The target is L-dopachrome isomerase from Clostridia.

Target sequence: MPYCEILTTTKVEKAEEMKLNHEIARIIEQIPGKSERWVMTHIQDETRMAFAGTNAAPAAMITVKTFGELAPEQYDMLTKSFCQSAAQLLKVPSDRLYVTYEPITHWGWDGANF

Starting antibody Fv, numbered sequentially along each chain: VH: EVQLVQSGAEVKKPGASVKVSCKASGYTYTDDENYWVRQAPGQGLEWIGEIYPLKRYINFNEKFKSRATLTVDTSTSTAYLELSSLRSEDTAVYYCARGSSMAYWGQGTLVTVSS VL: DIQMTQSPSSLSASVGDRVTITCKASQNIYYRLAWFQQKPGKAPKGLIRSADLLQSGVPSRFSGSGSGTDFTLTISSLQPEDFATYYCQQSEGPPFTFGQGTKVEIK

Predicted structure:
Amino acid sequence: MPYCEILTTTKVEKAEEMKLNHEIARIIEQIPGKSERWVMTHIQDETRMAFAGTNAAPAAMITVKTFGELAPEQYDMLTKSFCQSAAQLLKVPSDRLYVTYEPITHWGWDGANF
Amino acid sequence: EVQLVQSGAEVKKPGASVKVSCKASGYTYTDDENYWVRQAPGQGLEWIGEIYPLKRYINFNEKFKSRATLTVDTSTSTAYLELSSLRSEDTAVYYCARGSSMAYWGQGTLVTVSS
Amino acid sequence: DIQMTQSPSSLSASVGDRVTITCKASQNIYYRLAWFQQKPGKAPKGLIRSADLLQSGVPSRFSGSGSGTDFTLTISSLQPEDFATYYCQQSEGPPFTFGQGTKVEIK
Repeated sequence: MPYCEILTTTKVEKAEEMKLNHEIARIIEQIPGKSERWVMTHIQDETRMAFAGTNAAPAAMITVKTFGELAPEQYDMLTKSFCQSAAQLLKVPSDRLYVTYEPITHWGWDGANF
Repeated sequence: EVQLVQSGAEVKKPGASVKVSCKASGYTYTDDENYWVRQAPGQGLEWIGEIYPLKRYINFNEKFKSRATLTVDTSTSTAYLELSSLRSEDTAVYYCARGSSMAYWGQGTLVTVSS
Repeated sequence: DIQMTQSPSSLSASVGDRVTITCKASQNIYYRLAWFQQKPGKAPKGLIRSADLLQSGVPSRFSGSGSGTDFTLTISSLQPEDFATYYCQQSEGPPFTFGQGTKVEIK
């Protein structure tokens, strides 16, 4: 059920894309009851972004949608993990990215809503 | 603090059915996953199947598909496994498990099938 | 079905020993492997998920490694409470099969 979207100014090579997909899933599975089997990932690289008045440095936007709300400590854990992974896998400093969370009340799959 | 409490031991004759319950409590941050596993005496673990009530998704080990029924009563947070046409080789401890990677397990329910 | 084969089937070890248990999948399961501990008369308990991620409350002497088809559970310094049977389980695809188990006994 989780959907994770990454928009990044940096290039993500095919080999790195597989590593990134695995890392996203491992991060999300830190939440009990969230399984990679139901995680969808979406990566858009080489996007145009400005942050803090400049587009001369790497930047990224990470959006996580979940069915329903998480606990505050779970959001904290996810943010720490995503920021660490962005430095390594996206080559984006943690102070040049946002992570946002959207709890979704209506989620459809296979012809019906949850 | 998630806790899974299963129904008590059962003794059945061949050809009968058994229904094992698994009630969850403290289950606030756990997803839709419900698993069933069994263990015959002195043997290893055998995956029976899974049910996701929100997703309306049920999947079985083919071995059990014709004889097993999985249901969940979401109002009571109780999962059920029903196994019909019992044979002596169905004698086992039946476990429910929930959460990603089967993080939470019930205490097990011994089902004995003997004539 | 994906078959999971554990080695050894049993072993004897002393407190303080380093113990290594292996699990081999019949096909690529990437990192989708969990390790469980079971003591006699008890339900299994999760130790490791996603090949190398410790479950909450599991002592750091437990570690997991591997990817693809070959996986390892290591207990760096065996403790008295670690004498149990250990199972691997793949989560790549249903049926989510278990290894046959490895019994760790006191020497």

All structures and binding effects here are model predictions, not experimental findings.

Problem: Heavy Y52 hydrogen-bonds to target R37 and rests on W38, light Y31 contacts target H22, R26 and E36, and light F96 leans on target R37. Might heavy Y52I with light Y31F/F96L bind more poorly?

Solution: No, predicted binding is similar. The hydrogen bonds from both tyrosines disappear and light L96 loses touch. New contacts, including a salt bridge from heavy D31 to target K34, may compensate. The starting design stays.

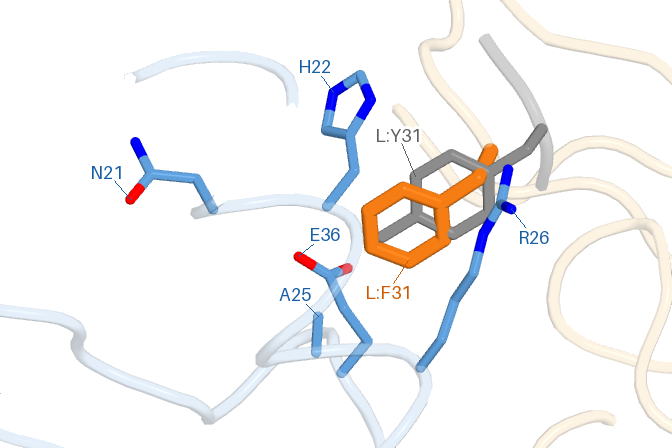
Light Y31F near target H22, A25 and E36, with the old side chain gray, the new one orange and the target blue. Here and below, any dashes link polar atoms that lie close in one sampled model; the text goes by what most predictions agree on, which may be fewer bonds.

Problem: Heavy Y57 lies against target W38 and W109, and light L53 against target R26. Does heavy Y57K with light L53Y help or harm?

Solution: It harms predicted binding, and the variant has no reliable pose. Either substitution could be responsible.

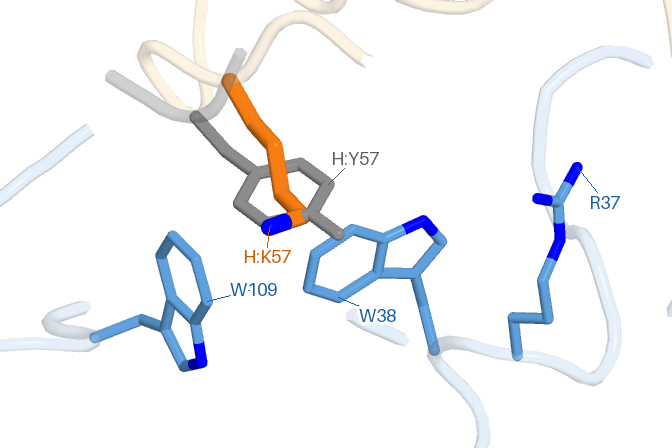
Heavy Y57K beside target R37, W38 and W109.

Problem: Is binding tighter, looser or the same with only heavy Y57K, at that tryptophan contact?

Solution: Far looser, by prediction, again without a dependable pose. In this setting, the tyrosine ring probably supplies packing that a flexible lysine cannot.

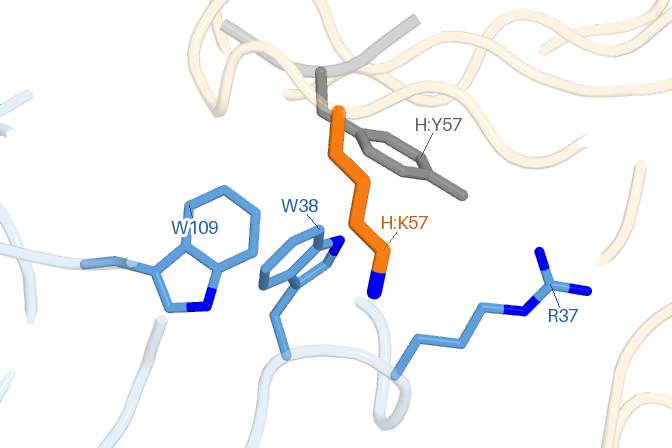
Heavy Y57K alone, with target R37, W38 and W109.

Problem: Heavy T30 grazes target G33, and light Y31 hydrogen-bonds to target E36. Does heavy T30V with light Y31H undermine the best design so far?

Solution: No, it keeps pace in the predictions but is not adopted. Heavy V30 makes no lasting contact, while histidine, another ring that can donate a hydrogen bond, preserves the tyrosine's contacts.

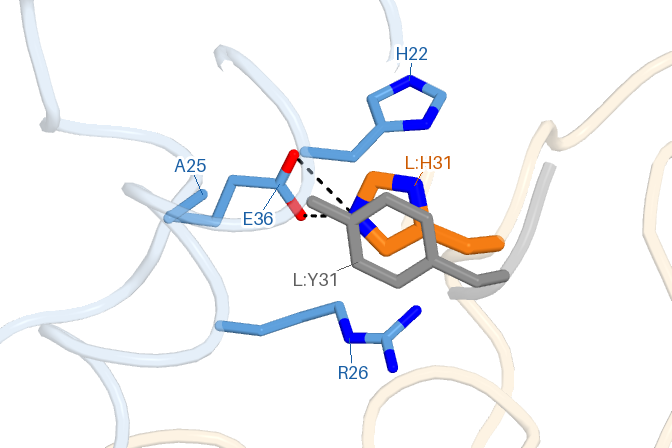
Light Y31H among target H22, R26 and E36.

Problem: Might light L53Y alone, replacing the leucine against target R26, weaken binding?

Solution: No, similar binding is expected, and the starting design stays. The tyrosine still covers target R26 and adds a hydrogen bond to E23, perhaps offset by heavy L54 leaving target F67.

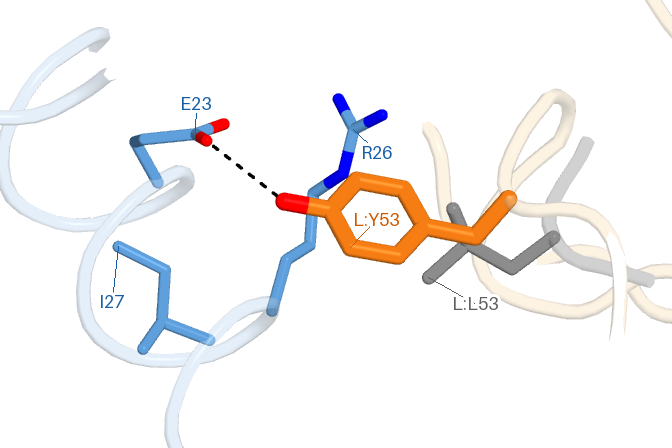
Light L53Y next to target E23 and R26.

Problem: Heavy L54 sits on target F67 and F114, heavy S100 brushes target E29 and G33 to S35, and light Y30 has no steady partner. Does heavy L54K/S100N with light Y30D help or harm?

Solution: It helps predicted binding and becomes the best design so far. Heavy N100 hydrogen-bonds to the target K34 backbone, light D30 meets target M18, and heavy K54 only skims target F114. Asparagine's longer reach may suit this loop, though no substitution is isolated.

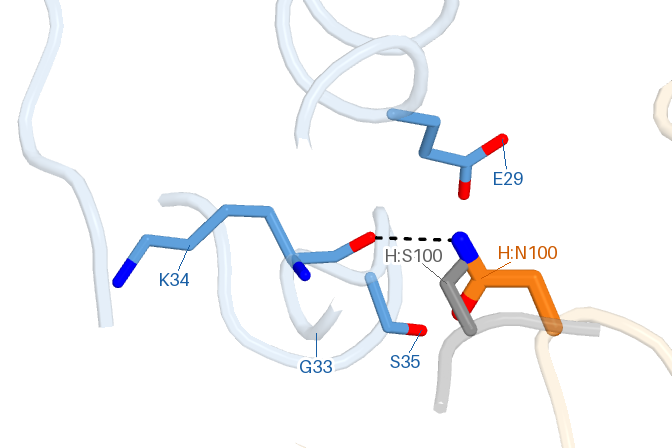
Heavy S100N by target E29, G33, K34 and S35.

Problem: Heavy E33 makes no lasting contact, and light L53 rests on target R26. Is heavy E33F with light L53R tighter, looser or the same?

Solution: Tighter, the model predicts, and both substitutions carry forward. Heavy F33 lies against target R37 and W38, plausible partners for an aromatic ring. Light R53 hydrogen-bonds to target H22, although it brings positive charge close to target R26.

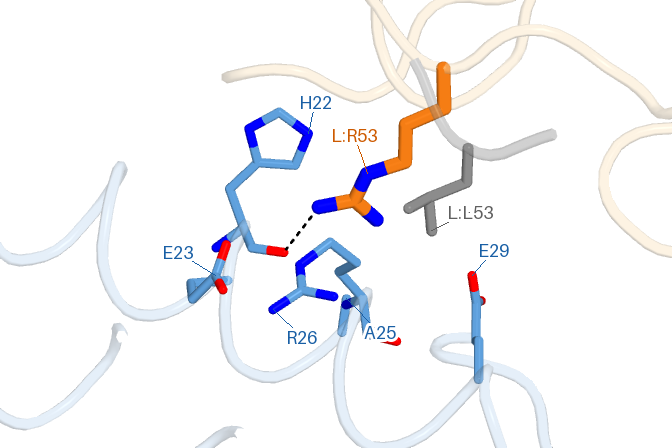
Light L53R near target H22, E23 and R26.

Problem: Heavy K55 touches target M1, W38 and F114. Light Y31 now contacts target M18, N21, H22 and E36, and light F96 meets target R37. Does heavy K55Y with light Y31T/F96W undermine binding?

Solution: Yes, severely in the prediction, which yields no trustworthy pose. Two bulkier side chains may crowd the interface while threonine falls short, but the effects cannot be separated.

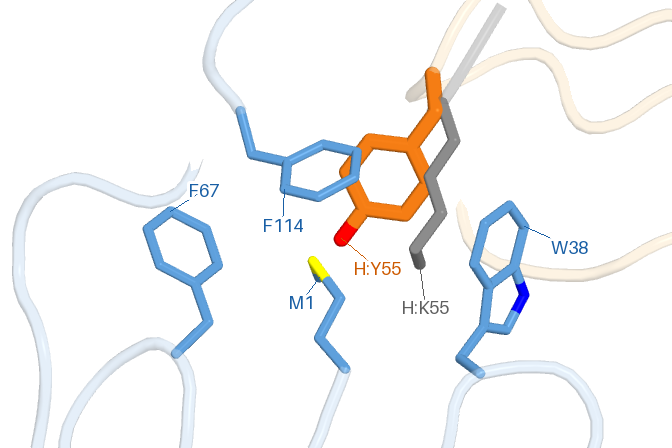
Heavy K55Y laid onto the earlier pose, near target M1, W38, F67 and F114.

Problem: Heavy F33 covers target R37 and W38, heavy Y57 covers target W38 and W109, and light R49 pairs with target E29. Might heavy F33L/Y57A with light R49K bind more poorly?

Solution: Yes, much poorer binding is expected, and the pose is uncertain. Removing two rings around target W38 is a plausible cause, though the lysine may contribute.

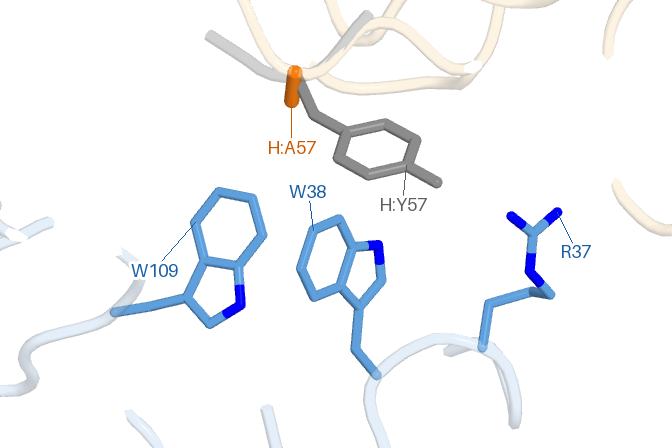
Heavy Y57A laid onto the earlier pose, beside target R37, W38 and W109.

Problem: Does heavy K55R, replacing the lysine against target M1, W38 and F114, help or harm?

Solution: It helps, by prediction, and is kept. The arginine hydrogen-bonds to the backbone of target W109, D110 and A112, probably because its broad guanidinium group can serve several carbonyls at once. Heavy Y57 meanwhile leaves target W38.

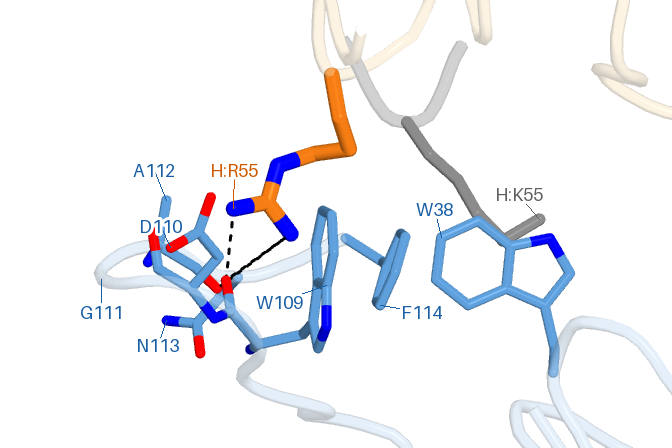
Heavy K55R along target W109, D110, A112 and F114.

Problem: Heavy D31 has no steady partner on the target. Does heavy D31Y make binding tighter, looser or the same?

Solution: Far looser, the model says. The tyrosine reaches target F67, but hydrogen bonds from heavy Y35 to target R37 and heavy N100 to target S35 vanish. The ring may shift the fit unfavorably here, though the contacts hardly explain so large a drop.

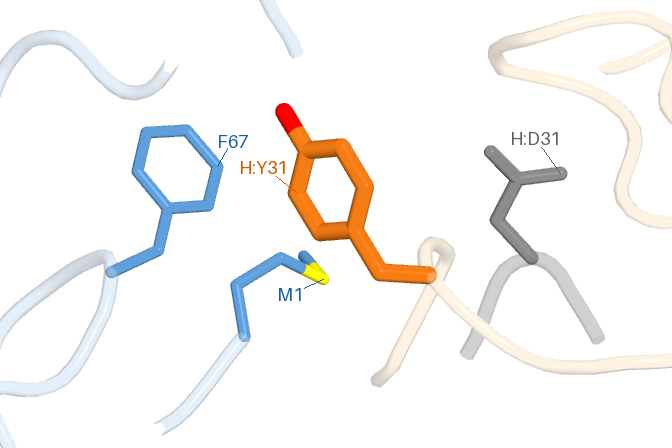
Heavy D31Y near target M1 and F67.

Problem: Heavy Y57 now touches only target W109, while heavy D31 and light P94 lack lasting contacts. Does heavy D31Y/Y57K with light P94F undermine the best design so far?

Solution: No, it builds on it, with better predicted binding, and all three carry forward. Heavy Y31 now nestles against target M1, W38 and F114, and its backbone hydrogen-bonds to W38. Heavy K57 forms a salt bridge with target D110, while light F94 grazes target R37.

Both heavy substitutions did badly alone, Y57K in an earlier background. Perhaps with heavy F33 and Y31 covering target W38, position 57 can trade its ring for a charge, while the lysine lets heavy Y31 settle differently.

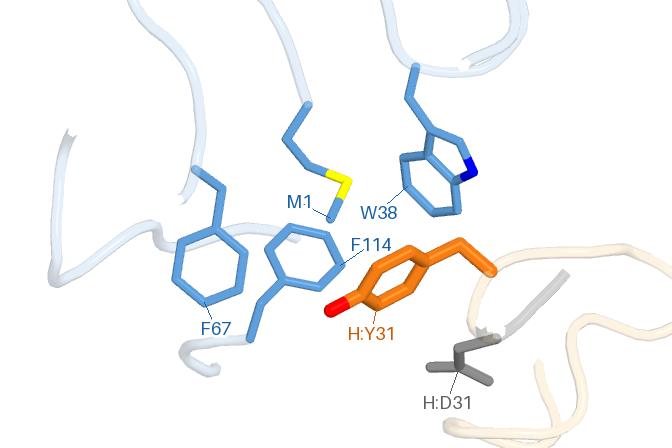
Heavy D31Y with target M1, W38, F67 and F114.

Problem: Heavy F33 lies on target R37 and W38, light D30 touches target M18, and the light S50 backbone hydrogen-bonds to target H22. Might heavy F33I with light D30N/S50T bind more poorly?

Solution: Yes, far more poorly, by prediction. Light N30 keeps its contact, but light T50 loses the hydrogen bond. Heavy I33 and Y31 both lose target W38, and uncovering it may be a major cost.

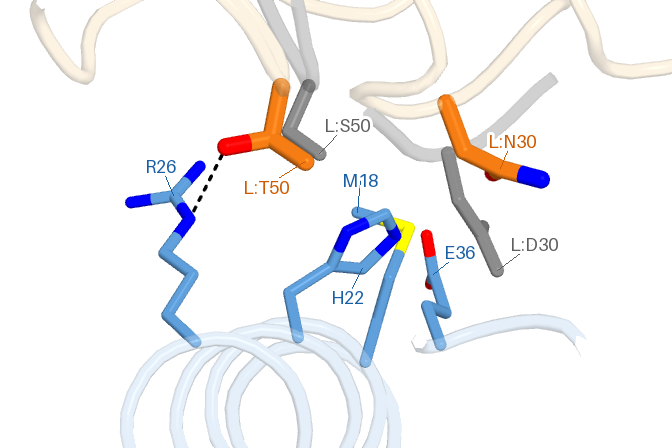
Light S50T and D30N near target M18, H22, R26 and E36.

Problem: Heavy Y52 rests on target W38 and W109, light S50 bonds to target H22, and light F94 skims target R37. Does heavy Y52R with light S50I/F94L help or harm?

Solution: It harms predicted binding. Light I50 keeps the backbone bond and adds packing, while light L94 loses touch. Heavy R52 and Y31 leave target W38, and heavy R55 leaves target W109, suggesting a poorer fit around the tryptophans.

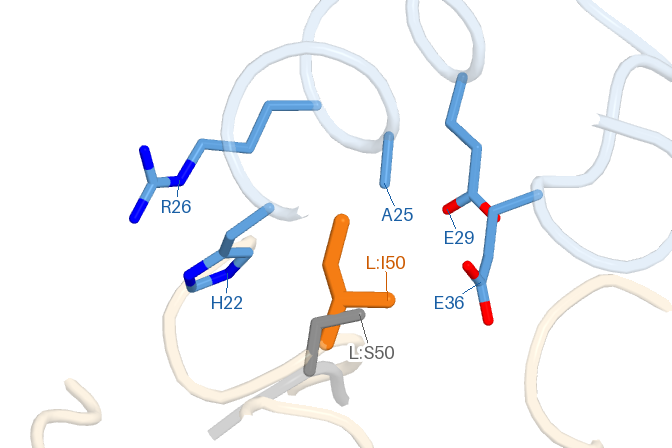
Light S50I beside target H22, A25 and R26.

Problem: Heavy F33 and Y52 both flank target W38. Is heavy F33M/Y52I tighter, looser or the same?

Solution: Looser binding is predicted. Heavy I52 still touches both target tryptophans, but heavy M33 holds only target R37. Since Y52I was tolerated in an earlier combination, the missing phenylalanine is the likelier cause.

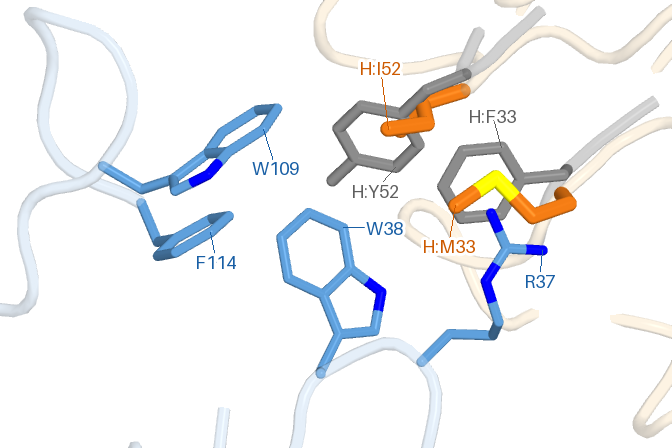
Heavy Y52I and F33M around target R37, W38 and W109.

Problem: Heavy F33 meets target R37 and W38, and heavy R55 bonds to the backbone of target W109 and A112. Does heavy F33D/R55I undermine binding?

Solution: Yes, predicted binding falls sharply and no convincing pose emerges. Aspartate probably covers tryptophan poorly, and an isoleucine side chain cannot donate hydrogen bonds.

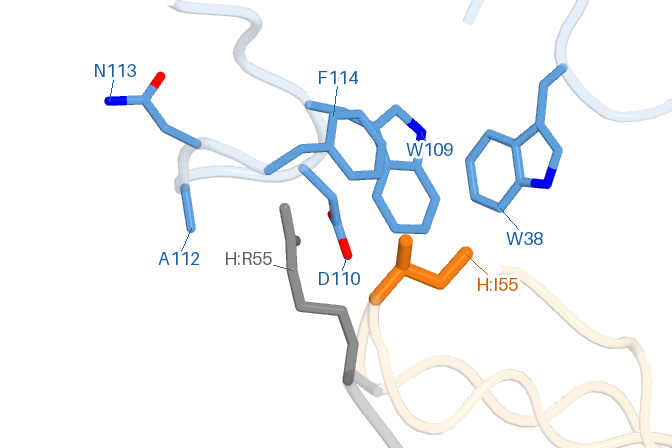
Heavy R55I laid onto the earlier pose, near target W109, D110 and A112.

The best design overall carries heavy D31Y/E33F/L54K/K55R/Y57K/S100N and light Y30D/L53R/P94F. It has a confidently modelled interface and is predicted to bind far better than the start.

Final sequence: VH: EVQLVQSGAEVKKPGASVKVSCKASGYTYTYDFNYWVRQAPGQGLEWIGEIYPKRRKINFNEKFKSRATLTVDTSTSTAYLELSSLRSEDTAVYYCARGNSMAYWGQGTLVTVSS VL: DIQMTQSPSSLSASVGDRVTITCKASQNIDYRLAWFQQKPGKAPKGLIRSADRLQSGVPSRFSGSGSGTDFTLTISSLQPEDFATYYCQQSEGFPFTFGQGTKVEIK

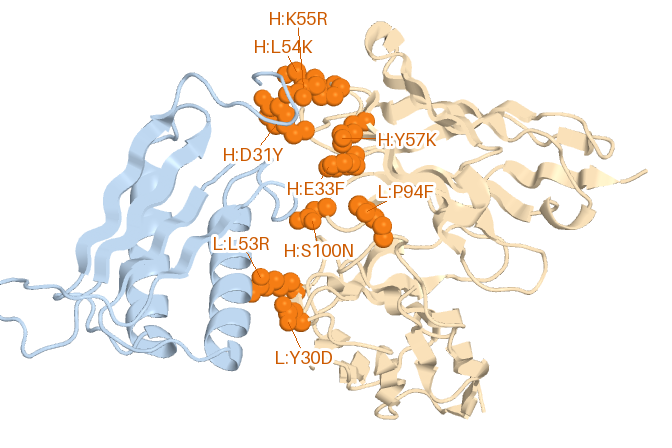
The final complex, target pale blue and binder pale orange, with side chains that differ from the start as orange spheres.

The predictions favor aromatic cover for target W38 from heavy Y31, F33 and Y52, and arginine at heavy 55 to bind the backbone of target W109 and A112. Complementary charges surround this patch: heavy E50 pairs with target R37, heavy K57 with target D110, light R32 with target E36 and light R49 with target E29. Along the target helix, the favored design uses hydrogen-bonding residues, with light Y31, S50 and R53 at target N21 and H22, and heavy N100 at target E29.

The predictions argue against uncovering target W38, and every combination that replaces heavy F33 does worse. They also caution against treating heavy D31Y and Y57K as independent gains, since these pay off only in a variant that holds both, alongside light P94F.